# Designing a minibinder against a surface-adhesin protein E-like domain

The target was a surface-adhesin protein E-like domain-containing protein from Nitrospiraceae.

Target sequence: MTDRWNYMTRALLITLLMLNSGPAYAEWMSLGSSESGTTVYADPATMRHEGDLVKMLVLFDFKSKQTKADISYLSAQAQMEYDCAEQRYEGHAVLYFSGNMGNGPLLDRSSGKGRWLRISPGSLDHDLWKLACGKK

Starting binder: DLPALFDEFARLRQELLREGISEDDSRRAFERLDRVFREISRRASKGEIVSAYTSAFFEAFERYERAQQ

Every complex described here was modelled, so both the structures and the binding outcomes are predictions, not measurements.

## 1. R38A and V50L

In the computational screen, R38A with V50L was predicted to weaken binding relative to the starting binder, which remained the template, the best design so far. Binder R38, on helix 2, had hydrogen-bonded to the backbone of target L106, while V50, on helix 3, had rested against target A24 and Y25. The candidate could not be placed reliably on the target, so its contacts offered no explanation.

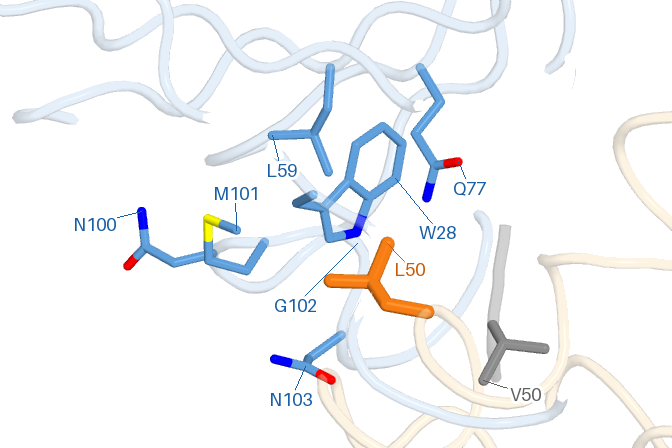
V50L laid onto the template's pose, with the old side chain gray, the new one orange, and target residues including W28, Q77 and N103 blue. These views use one predicted model apiece and draw its polar contacts as dashes; the text follows the consensus of the predictions, so the two can differ.

## 2. F61Y

With F61Y, the binder was predicted to hold the target more loosely, and the template stayed. Binder F61, on helix 3, had packed against target A93, R109 and S111. Tyrosine adds a hydroxyl that is costly to bury without a partner, but with no dependable pose for this candidate, that explanation remained a guess.

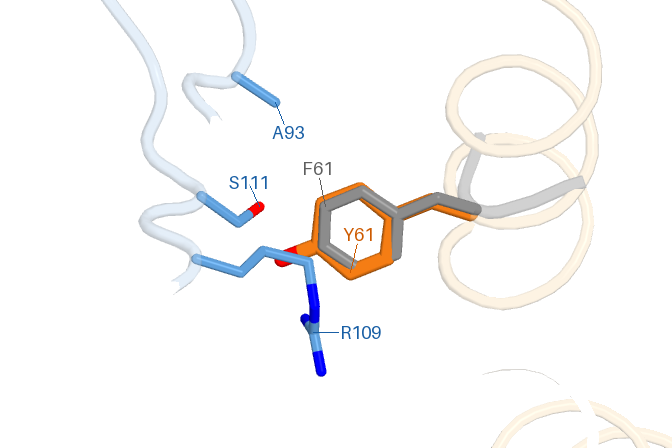
F61Y laid onto the template's pose, beside target A93, R109 and S111.

## 3. F61W

F61W left predicted affinity much higher, and this candidate became the template. Tryptophan kept the contacts with target A93, R109 and S111 and also reached S110, although binder F37 lost touch with target L95. The broader indole ring probably covered this patch more fully. Given the tyrosine result, added size alone did not seem sufficient.

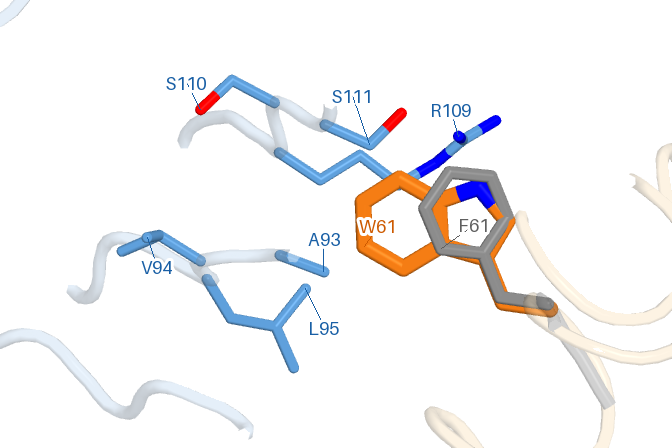
F61W among target A93, L95, R109, S110 and S111.

## 4. V50I and E65Q

V50I with E65Q was predicted to weaken binding greatly, and neither was kept. Binder V50 had only grazed target E27 in this template, whereas I50 lay against target F97. The binder shifted, losing the packing of its S41 on target L106 and its S51 on target D43. Binder Q65 preserved the hydrogen bond to target S111, but the effect of its lost charge could not be separated from that of the bulkier isoleucine.

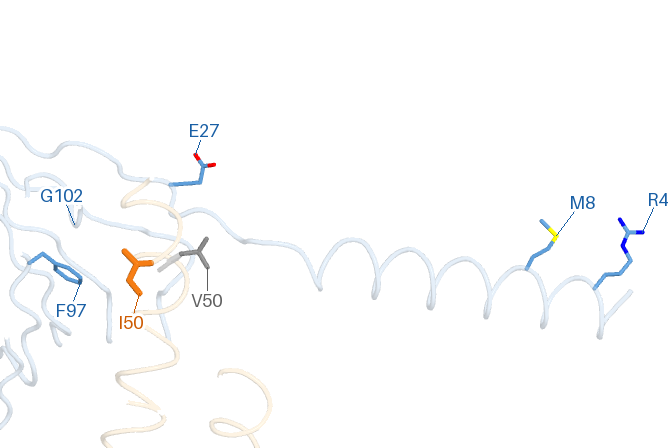
V50I with target E27, F97 and G102.

## 5. E23P and S55R

Carrying E23P and S55R, the binder was predicted to grip more tightly, and both changes entered the template. Binder position 23 made no lasting target contact before or after. On helix 3, S55 had leaned on target T46, whereas the long, positive R55 formed a salt bridge with target D43.

As the binder repositioned, its R38 hydrogen-bonded to the backbone of target L107 and its T54 met target F97, while contacts with target N103 and W28 disappeared. The new charge pair was a plausible source of the gain, though proline may have contributed.

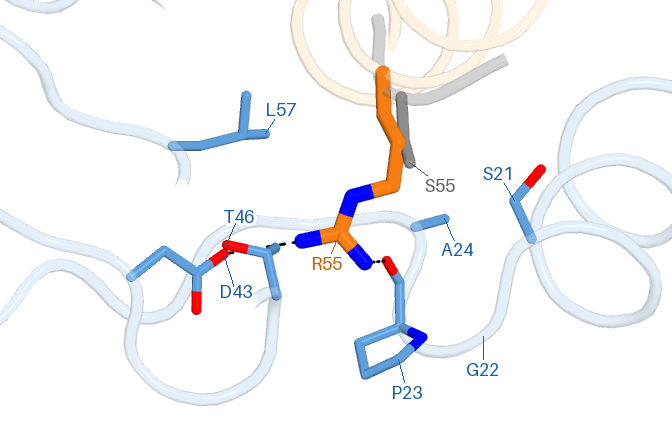
S55R near target D43, T46 and L57, with the old binder laid onto the new pose.

## 6. F6L and E48A

F6L with E48A seemed to leave computed affinity about where it was, so the template stood. Binder F6, on helix 1, had touched target R10 and L13, and binder E48, on helix 3, had touched target Y25. The pose moved and neither replacement kept a stable contact, suggesting that these interactions near the target's N-terminus contributed little.

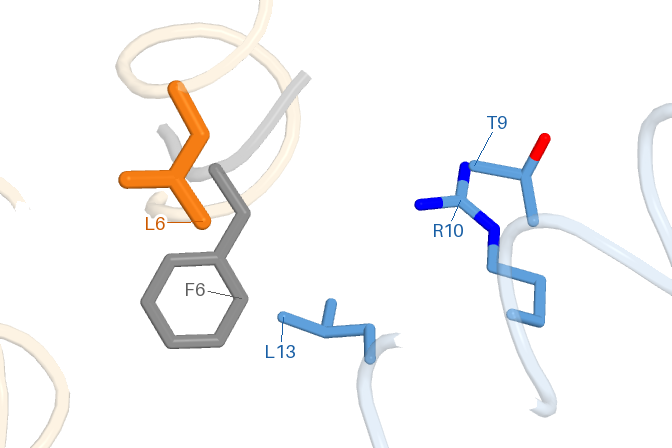
F6L beside target T9, R10 and L13.

## 7. D7H and F58H

The screen predicted much weaker binding for D7H with F58H, and both were dropped. Binder position 7 had no persistent target partner in either form. F58, on helix 3, had nestled among the target's strand residues L57, Q77, A78, Q79, A93 and L95, and histidine no longer reached the two glutamines. A smaller, more polar ring probably suited this largely hydrophobic patch poorly, although it was not tested alone.

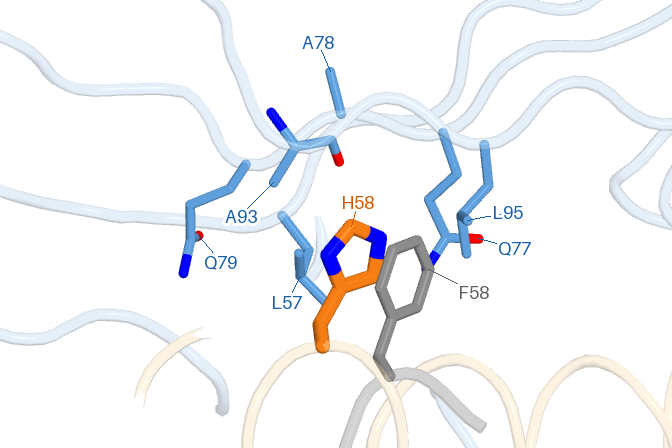
F58H among target L57, Q77, A78, Q79, A93 and L95.

## 8. R55Q

As for R55Q, the modelled binder held the target more loosely, so arginine stayed. Glutamine traded the salt bridge with target D43 for packing and a backbone hydrogen bond at target T46. The shifted binder regained contacts with target N103 and W28 but lost those with L107 and F97, undoing much of the rearrangement in candidate 5. This single change supported a role for arginine's charge and reach.

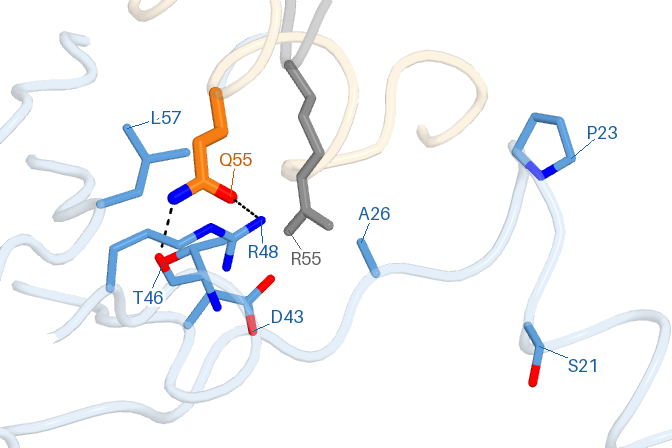
R55Q near target D43, T46 and R48.

## 9. A52Q and E59D

Predicted affinity appeared essentially unchanged by A52Q with E59D, and the template was retained. On helix 3, binder position 52 went from brushing target A24 to brushing Y25. Binder E59 had hydrogen-bonded to target S21, while the shorter aspartate found no steady partner, so that bond seemed dispensable.

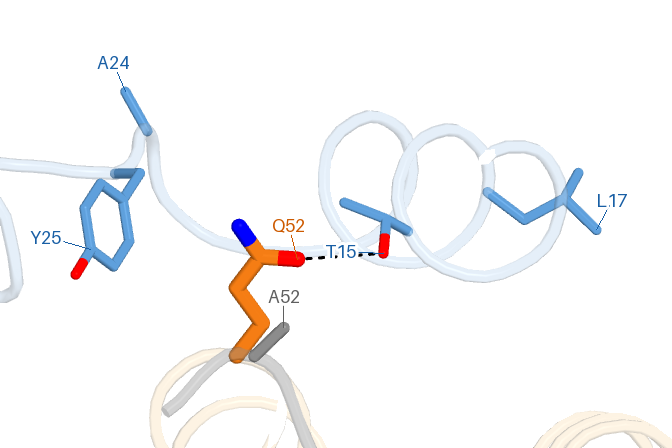
A52Q near target A24 and Y25.

## 10. D34L and E62K

D34L with E62K was predicted to weaken binding sharply, and the pair was discarded. On helix 2, L34 still lay against target R109 but could not form aspartate's salt bridge. On helix 3, E62 had paired with target R48 and K55, whereas lysine engaged neither, and the pose shifted. Both changes removed an acid facing positive target residues, so lost charge complementarity was the likely cause, with each one's share unknown.

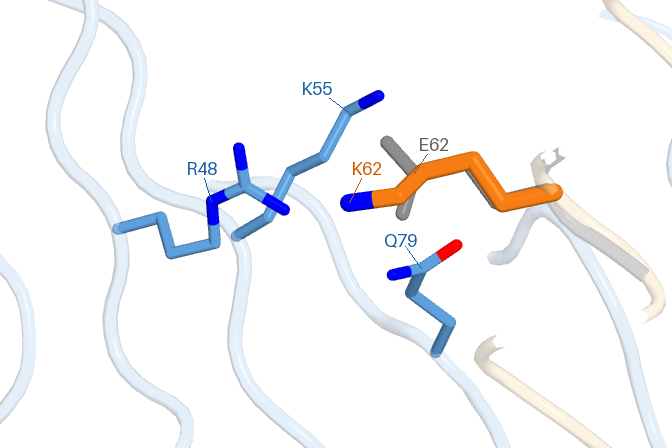
E62K with target R48, K55 and Q79.

## 11. L2H and F30Y

With L2H and F30Y, the binder was expected to bind far more loosely, and the template stayed. Binder position 2 had no stable target contact either way. On helix 2, Y30 kept phenylalanine's packing against target R109 and added a hydrogen bond to it. However, binder D34 stopped packing on that arginine, and binder R38 and R42 lost their respective contacts with target L107 and P105. The new bond may have come at its neighbours' expense.

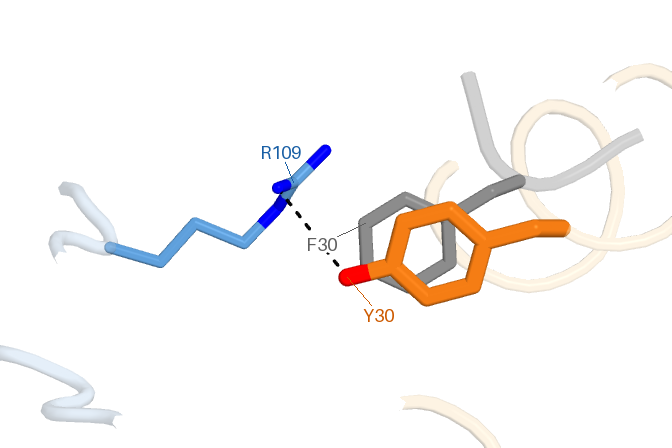
F30Y beside target R109.

## 12. S41F and E59D

S41F with E59D left modelled affinity far lower, and neither was carried forward. Binder S41, on helix 2, had fitted against target P105 and L106 and hydrogen-bonded to the L106 backbone. Phenylalanine, bulky and lacking a hydroxyl, met target F97 instead as the binder moved. Binder D59 gained a salt bridge with target R48 and had been tolerated in candidate 9, making S41F the likelier cause.

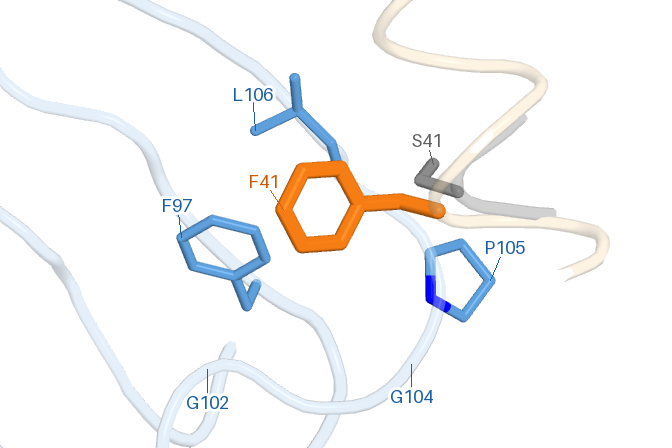
S41F with target F97, P105 and L106.

## 13. A52I and R55M

In the screen, A52I with R55M was predicted to weaken binding substantially, leaving the template in place. Binder I52, like alanine, only skimmed target A24. Binder M55 packed against target T46, K55 and Q79, but the D43 salt bridge vanished and the pose shifted. As with glutamine, a neutral side chain apparently could not replace arginine, though A52I may have added to the loss.

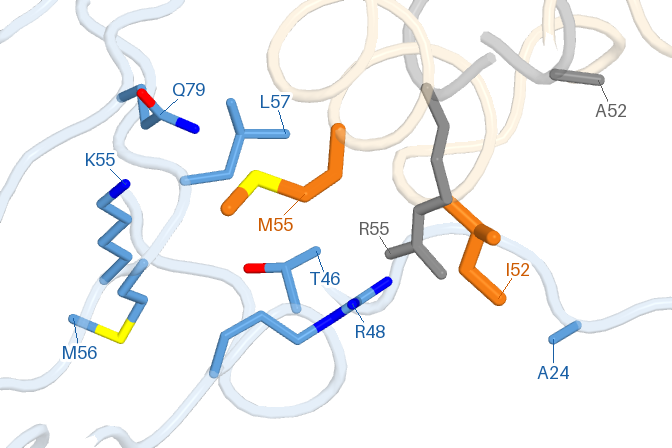
R55M and A52I with target A24, T46, K55 and Q79.

## 14. S41T and E65D

With S41T and E65D, the binder was predicted to bind more tightly, and this candidate became the template. Threonine preserved serine's packing on target P105 and L106 and its backbone hydrogen bond, while adding a methyl group. Binder E65 had formed a salt bridge with target K113 in the outgoing template, but D65 scarcely reached it. Binder F37 regained target L95. A snugger fit of helix 2 was possible, but the contacts did not clearly explain the gain or assign it to either change.

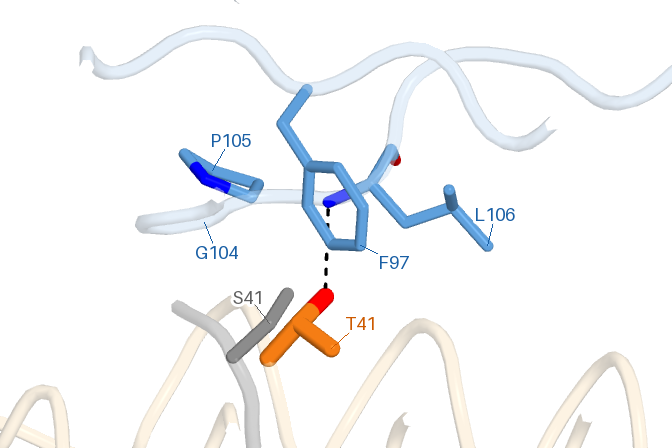
S41T with target F97, P105 and L106.

## 15. L2Y and F30Y

L2Y with F30Y appeared to leave predicted affinity much lower, and both were set aside. Binder position 2 again lacked a target partner. Binder Y30 again hydrogen-bonded to target R109 while binder R38 lost its bond to target L107, and this time binder T54 also left target F97. The repetition pointed toward F30Y, although both candidates also replaced L2, which might have mattered for the binder's fold.

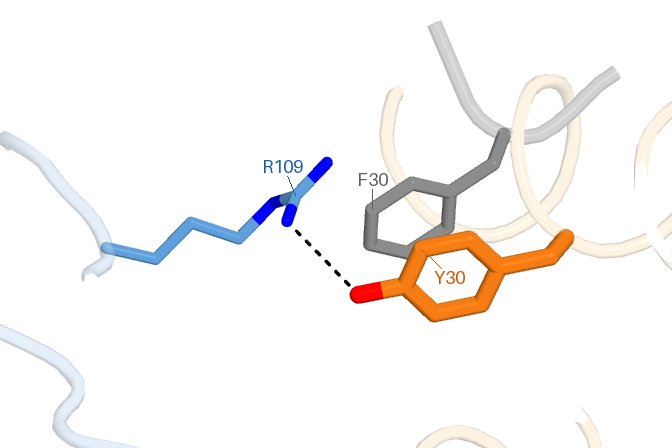
F30Y next to target R109.

## 16. P3S and D65S

P3S with D65S was predicted to leave binding about the same, and the template was kept. Binder position 3, on helix 1, made no sustained target contact in either form, and S65 gave up only a glancing touch on target K113. An acid at binder position 65 therefore seemed unnecessary.

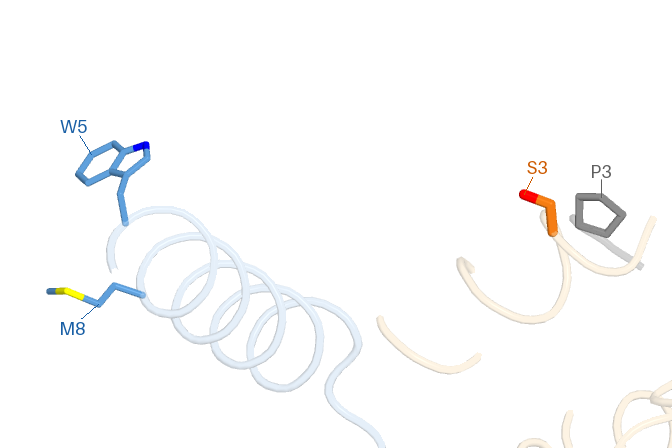
P3S with target W5 and M8.

## What the predictions favored

The best design was candidate 14, which carried E23P, S41T, S55R, F61W and E65D and was predicted to bind far more strongly than the starting binder.

Final binder: DLPALFDEFARLRQELLREGISPDDSRRAFERLDRVFREITRRASKGEIVSAYTRAFFEAWERYDRAQQ

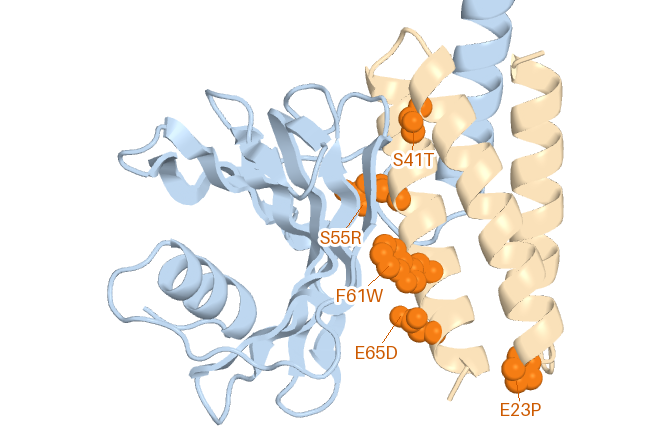
The final complex, with the target pale blue, the binder pale orange, and side chains that differ from the start as orange spheres.

Binder helices 2 and 3 carried the modelled interface, laying F37, F57, F58 and W61 across the target's strands around L95. The predictions favored tryptophan at binder position 61 and arginine at 55, opposite target D43, both supported by single changes. Paired changes suggested keeping phenylalanine at binder positions 30 and 58, an acid at 34 facing target R109, another at 62 facing target R48 and K55, and a small hydroxyl-bearing residue at 41 to bond with the backbone of target L106.

The predictions disfavored binders with tyrosine at 30 or 61, histidine at 58, a bulky ring at 41, a neutral residue at 55, or both acids at 34 and 62 removed. Contacts near the target's N-terminus seemed to matter little beside close aromatic packing bordered by complementary charges.